Client: My target is an Hpt domain-containing protein from an unclassified Colwellia.

Target: MEELIDQSIIKQMTTDLGQETCFRLVQLFIDEMTDLHSKLNSAFNSENTNAIGDITHIIKNSAALYGAMQLSDKATEINNRLTIFNQPLVSSDNIILSLMANTLLQYNDKYN

Starting nanobody: EVQLVESGGGLVQAGGSLRLSCVASGITISNNFMAWYRQPPGNERDWVATILDDTTSYADSVKGRFTVSRDNAKNTLYLQMNSLEPEDTATYYCWDRKRNIWGQGTLVTVSS

Predicted complex (target, then binder):
């Protein structure tokens, strides 16, 4: 099973903010990413590259903050291609949706 | 009252198939982050499959044999289980992230 969470980041959050606050922030992260998954799924289905760019920008930063580095890296790759390099979507870009779902499941299993 | 109710479990020979249902009431499950888990006798609850919007993922032990799906009109989550093995014997639970609720489970017994 591939590890999708840098748990040291969550441990540091717990040390800095306390267990109850960290728990609530992780729950908010899961809920935010769940909402972004729905929006990103719709944007891929409609090939709305502007929406995909906006959504991957949010994902890359939020995922990094919570230690989801593989998700952050994938979102960064897509965002850079669309917004910096002005290149089109490729069919494999939608694999980020599976990565999001698997990442969120690991947060739910470890921190719910 | 919010409730998830699993059904469709039973006794089946190895190599057989079963379809589990999880009917939700008091909550709409369309596009929700949901999962199937199973608890083998005397063991901890293990993740089986996840669905989030249109995205599905599976534990390695069931990939290619099990399929999770959702019928929004019936407010029902399904788990199609094919090529069943004795190691699939467990109580199967559905789970909804939004309300953080579990069903009561349905027992699947696979005989050799």
């Amino acid at each position: 099973m591939e590890e999708l969470i840098d748990q040291s980041i969550i441990k540091q959050m717990t040390t800095d903010l306390g267990q109850e606050t960290c728990f609530r922030l992780v729950q908010l992260f899961i809920d935010e990413m769940t909402d972004l998954h729905s929006k990103l799924n719709s944007a891929f289905n409609s090939e709305n590259t502007n929406a995909i760019g906006d959504i991957t920008h949010i994902i890359k930063n939020s995922a990094a903050l919570y230690g989801a580095m593989q998700l952050s890296d994938k979102a960064t790759e897509i965002n850079n291609r669309l917004t910096i390099f002005n290149q089109p979507l490729v069919s494999s870009d939608n694999i980020i949706l599976s990565l999001m779902a698997n990442t969120l499941l690991q947060y739910n299993d470890k921190y719910n | 009252e919010v409730q998830l109710v699993e059904s469709g479990g039973g006794l089946v020979q190895a190599g057989g198939s079963l379809r589990l249902s999880c009917v939700a009431s008091g909550i709409t499950i369309s596009n929700n982050f949901m999962a199937w888990y199973r608890q083998p006798p005397g063991n901890e609850r293990d993740w089986v499959a996840t669905i989030l919007d249109d995205t599905t993922s599976y534990a390695d032990s069931v990939k290619g044999r099990f399929t999770v799906s959702r019928d929004n009109a019936k407010n029902t989550l399904y788990l199609q289980m094919n090529s069943l093995e004795p190691e699939d014997t467990a109580t199967y639970y559905c789970w909804d992230r939004k309300r953080n609720i579990w069903g009561q489970g349905t027992l699947v017994t696979v005989s050799s």

Where is the site?

Consultant: It is mostly helical, spanning target residues Q27 to N41 and L97 to N112. Nanobody numbering here is sequential. All structures and binding outcomes are predictions, with no measurements behind them.

Client: Does the F33L+R97F mutant bind more tightly or more loosely?

Consultant: Far more loosely, by prediction. Binder F33 in CDR1 normally rests against target L104 and L105, while R97 in CDR3 forms hydrogen bonds and a salt bridge with target D31. The mutant has no reliable pose, and neither mutation can be blamed alone.

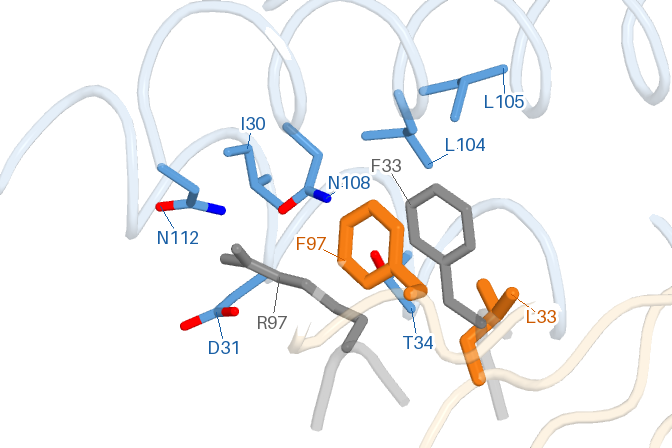
F33L+R97F near target D31, L104 and L105, with old side chains gray, new ones orange and target residues blue. In every panel, a dashed line is a polar contact in that particular model; a bond that most other predictions lack is treated as absent in the text.

Client: Does S57H lose affinity?

Consultant: Yes, a large loss is predicted. Binder S57 in CDR2 hydrogen-bonds to target N102. Histidine leaves the pose uncertain, perhaps because its ring is too bulky here.

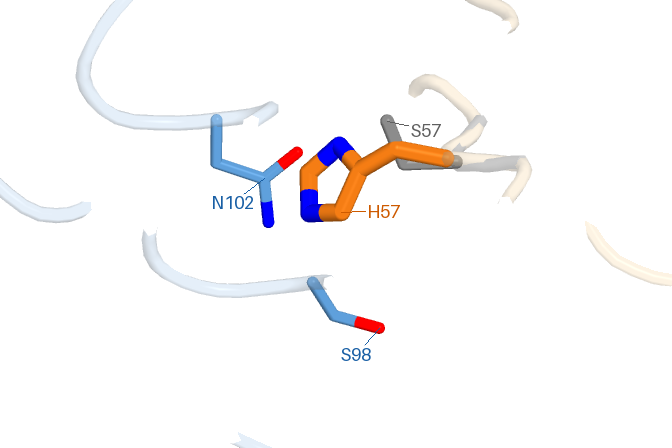
S57H, overlaid on the parent pose, near target S98 and N102.

Client: Tell me whether T50I+D53G gains or loses affinity.

Consultant: It gains greatly in predicted affinity and becomes the parent sequence. In CDR2, T50 only grazes target L105, whereas I50 packs against A101, N102 and L105. G53 gives up the aspartate's hydrogen bonds to target H37 and S38, and binder Y37 adds packing against target D109. Better nonpolar burial may outweigh the lost bonds, but the mutations' shares are unresolved.

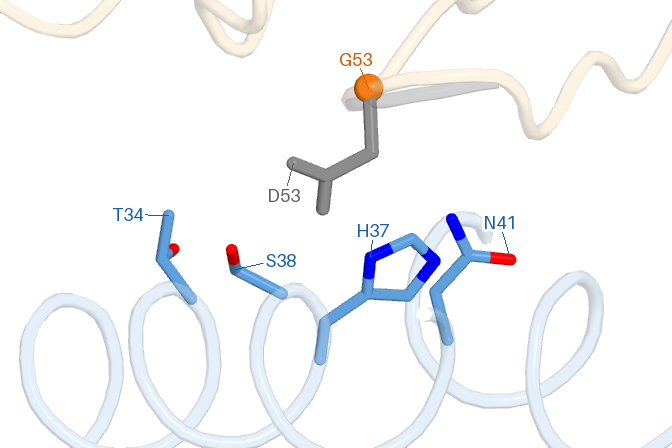
D53G beside target H37 and S38.

Client: Is L52N tighter or looser than this parent?

Consultant: Much looser, as modelled. Binder L52 in CDR2 lies against target H37 and A101. Asparagine instead hydrogen-bonds to target S38, in a different pose. The nonpolar contact seems to help seat the nanobody.

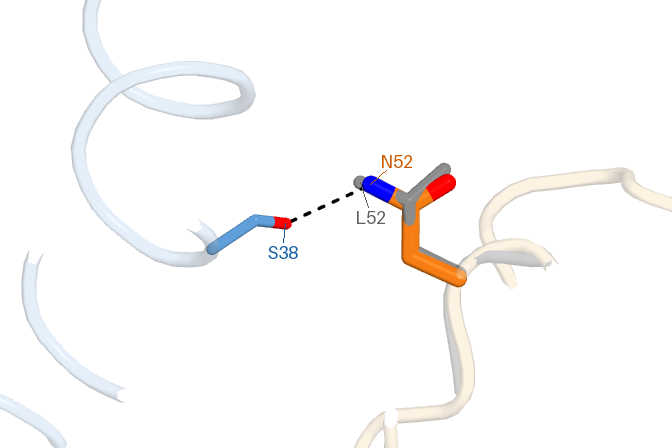
L52N near target S38, with the parent overlaid on the mutant's pose.

Client: Does R97M cost affinity?

Consultant: Yes, predicted affinity falls sharply. Methionine keeps the contact with target I30 but loses the hydrogen bonds to Q27 and N108 and the salt bridge to D31. It can imitate arginine's nonpolar stem, but not its charged tip.

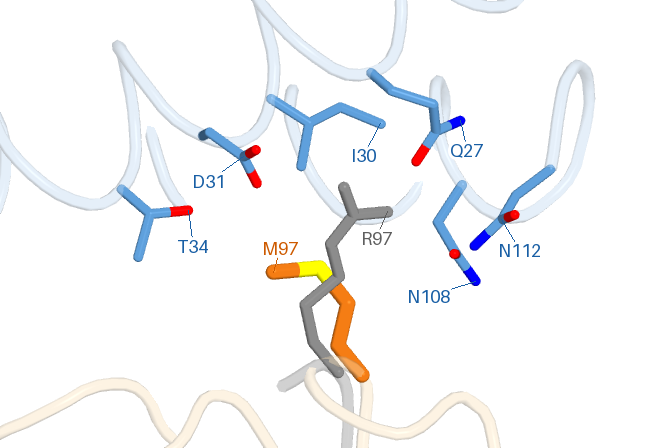
R97M among target Q27, I30, D31 and N108.

Client: Does F33N+A35L gain or lose?

Consultant: It loses heavily in the prediction, with no dependable pose. Asparagine removes the ring covering target L104 and L105, while leucine adds bulk where binder A35, also in CDR1, just brushes L105. Either could be responsible.

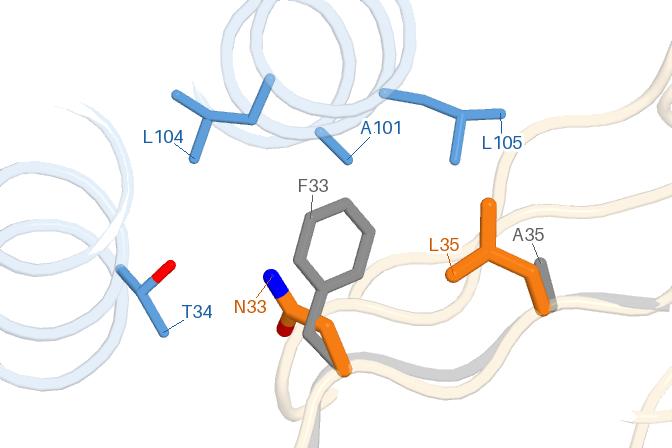
F33N+A35L, overlaid on the parent pose, near target L104 and L105.

Client: Does R99G bind more tightly or more loosely?

Consultant: More tightly, by prediction, so it joins the parent sequence. Neither residue at this CDR3 position touches the target consistently, so contacts don't explain the gain. Glycine may let the loop bend more comfortably.

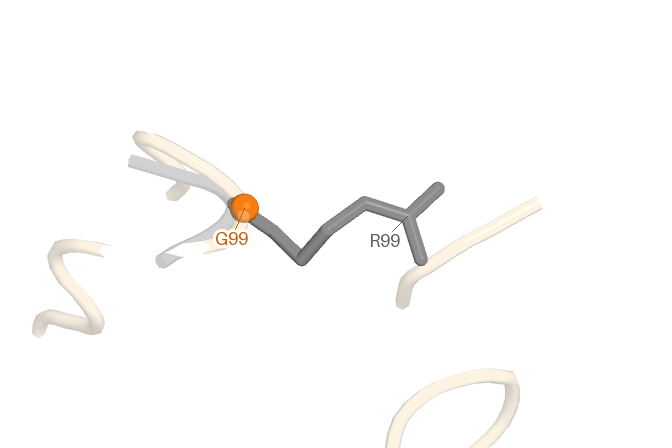
R99G, with no target residue close enough to draw.

Client: Does L52M lose affinity?

Consultant: No, it gains predicted affinity and is carried forward too. Methionine retains target H37 and A101 and also reaches L104, while binder W95 picks up target L105. A longer, flexible nonpolar chain seems to fill this space better.

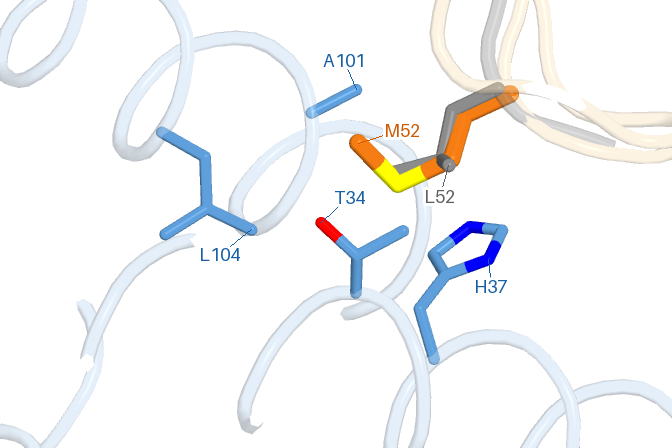
L52M beside target H37, A101 and L104.

Client: Tell me whether R97I gains or loses.

Consultant: It loses much of its computed affinity. Isoleucine keeps only target I30, dropping the bonds to Q27, D31 and N108. Binder Y37 also stops packing against target D109, and binder N100 loses its hydrogen bond to target N112. As with methionine, nonpolar contact alone appears insufficient.

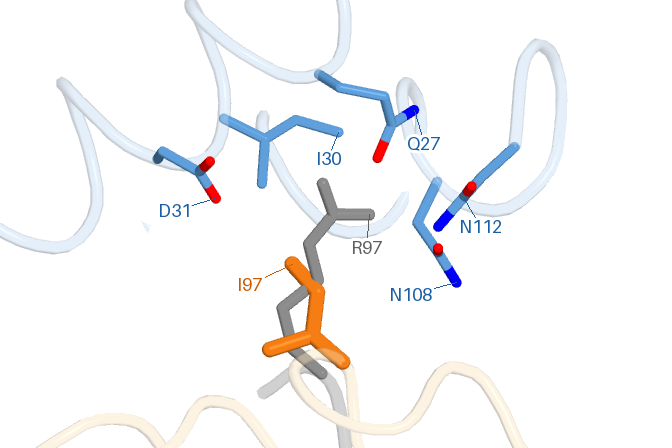
R97I among target Q27, I30, D31 and N108.

Client: Is G99N tighter or looser?

Consultant: Looser, in the model. Again, neither residue makes a lasting target contact. Glycine outperforms both arginine and asparagine, which suggests a backbone preference without proving one.

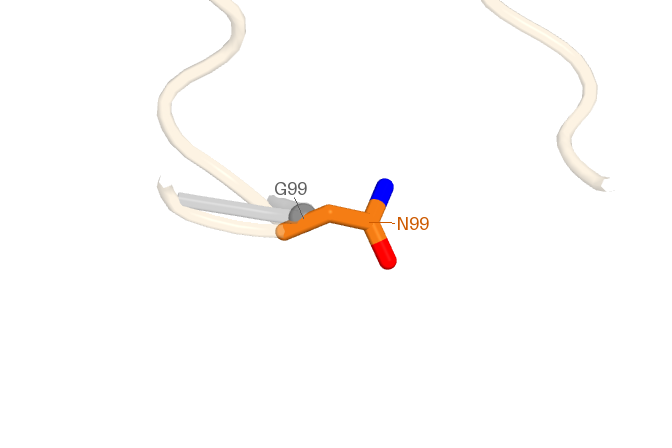
G99N, with no target residue within drawing range.

Client: Does I50T+S57A weaken binding?

Consultant: Yes, it is predicted to be far weaker. Threonine retreats from target A101 and N102 and hardly reaches L105, and alanine cannot replace serine's hydrogen bond to N102. Binder T55 and W95 also lose their hold on target L97 and L105, respectively. How the damage divides between the mutations is unclear.

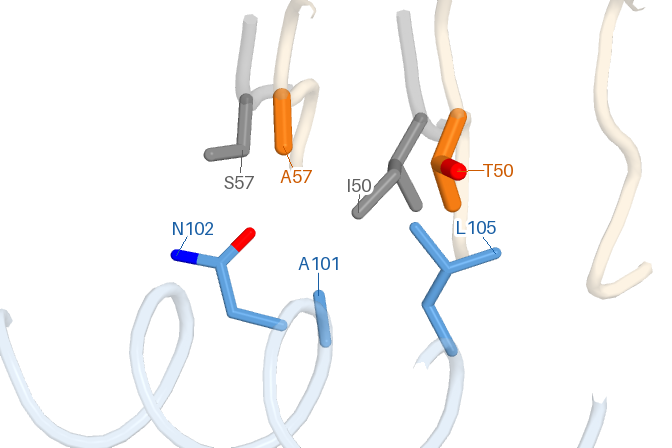
I50T+S57A near target A101, N102 and L105.

Client: Does F33M gain or lose affinity?

Consultant: It suffers a large predicted loss. Methionine still meets target L104 and L105, though binder W95 loses L105. That modest change hardly explains so large a drop; perhaps the flat, rigid ring organizes its neighbors in a way a flexible chain cannot.

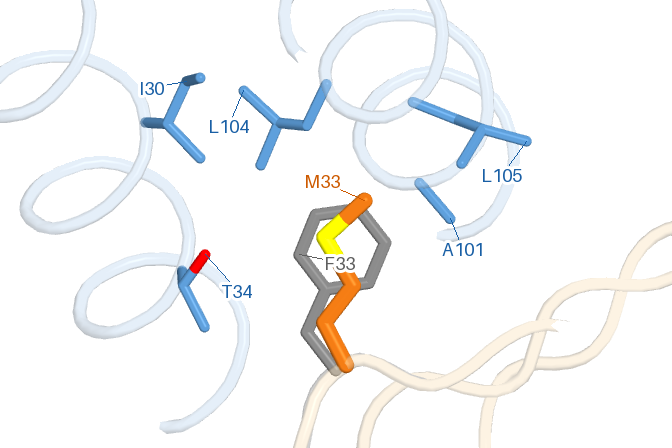
F33M against target L104 and L105.

Client: Does F33R+I50L bind more tightly or more loosely?

Consultant: Far more loosely, by prediction, and without a trustworthy pose. Arginine brings charge to the position facing target L104 and L105, and leucine alters the branching that fits against A101, N102 and L105. The charge is a plausible culprit, but the pair cannot establish that.

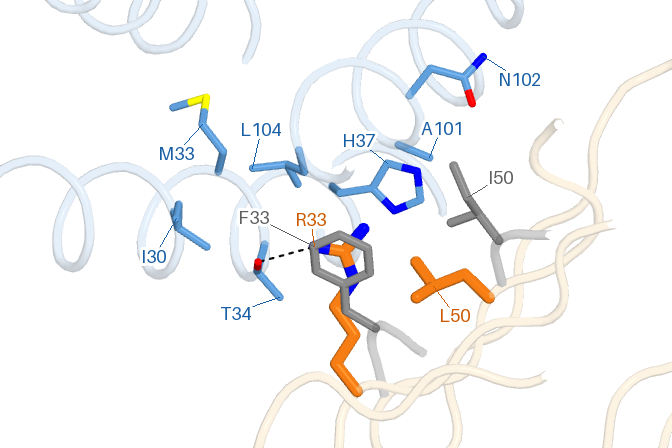
F33R+I50L near target A101, N102 and L104.

Client: Does I50T+S57G lose affinity?

Consultant: Yes, a great deal in the model. Threonine again only skims target L105, glycine gives up the bond to target N102, and binder W95 loses L105. Since this and the alanine mutant both carry I50T, neither isolates the value of serine's hydroxyl.

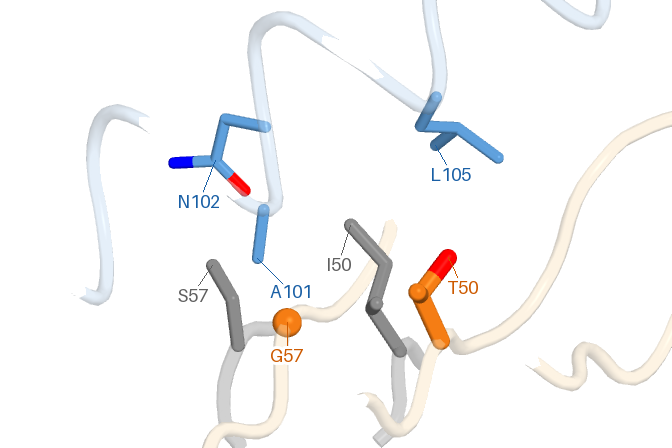
I50T+S57G near target A101, N102 and L105.

Client: Tell me whether S57K+R97K gains or loses.

Consultant: Predicted affinity drops steeply, and no pose is convincing. K57 puts a long, charged chain where serine bonds to target N102. K97 stays positive but lacks the forked tip that helps arginine engage target Q27, D31 and N108 together. Either change could be the cause.

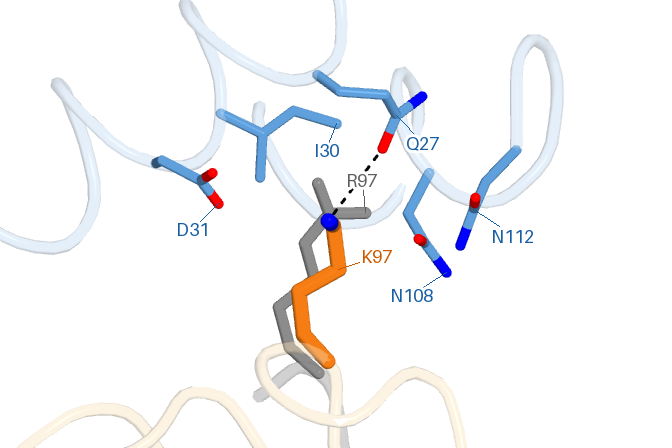
R97K among target Q27, D31 and N108.

Client: Is M52T tighter or looser?

Consultant: Much looser, as computed. Threonine keeps target H37 but loses A101 and L104, and binder W95 slips off target L105. Like asparagine, it is probably too short and polar to span this patch.

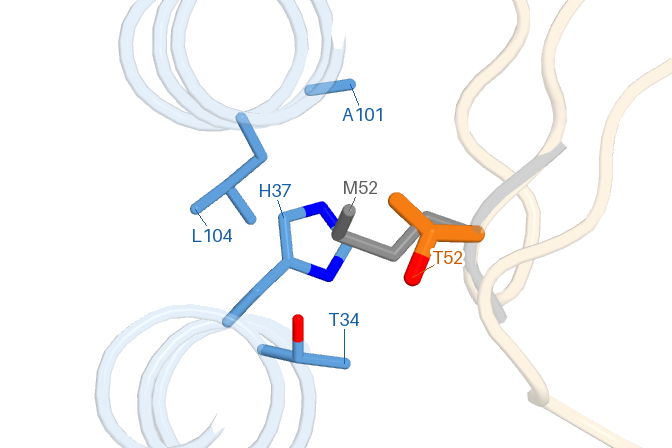
M52T near target H37, A101 and L104.

Client: Which design is best overall?

Consultant: The one with T50I+L52M+D53G+R99G, predicted to bind far better than the start, with a confidently modelled interface.

Final sequence: EVQLVESGGGLVQAGGSLRLSCVASGITISNNFMAWYRQPPGNERDWVAIIMGDTTSYADSVKGRFTVSRDNAKNTLYLQMNSLEPEDTATYYCWDRKGNIWGQGTLVTVSS

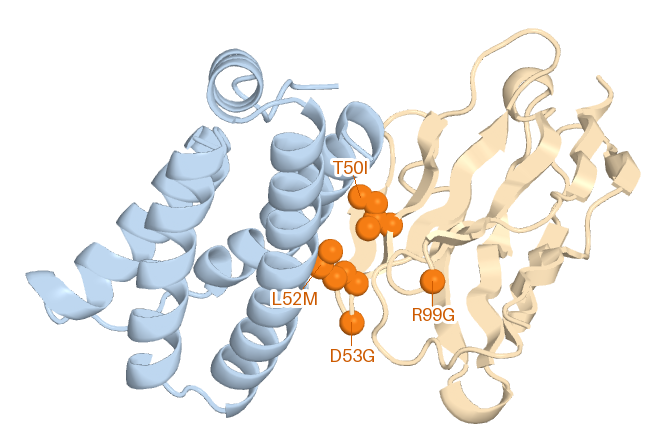
The final complex, target pale blue and binder pale orange, with mutated side chains as orange spheres.

Client: What does this target want from a binder?

Consultant: The predictions favor close nonpolar coverage of target A101, L104 and L105. That means an aromatic ring at binder position 33, a long nonpolar chain at 52, preferably methionine, and probably isoleucine at 50, although it never changes alone. Binder W47 and W95 also cover L105.

Around that core, they favor arginine at binder 97 for target Q27, D31 and N108, and a small serine at 57 for N102. Glycine suits binder 99, away from the target, and is acceptable at 53 alongside I50.

They argue against short polar residues at 52, nonpolar replacements at 97, bulk at 57, and trading the ring at 33 for a flexible chain.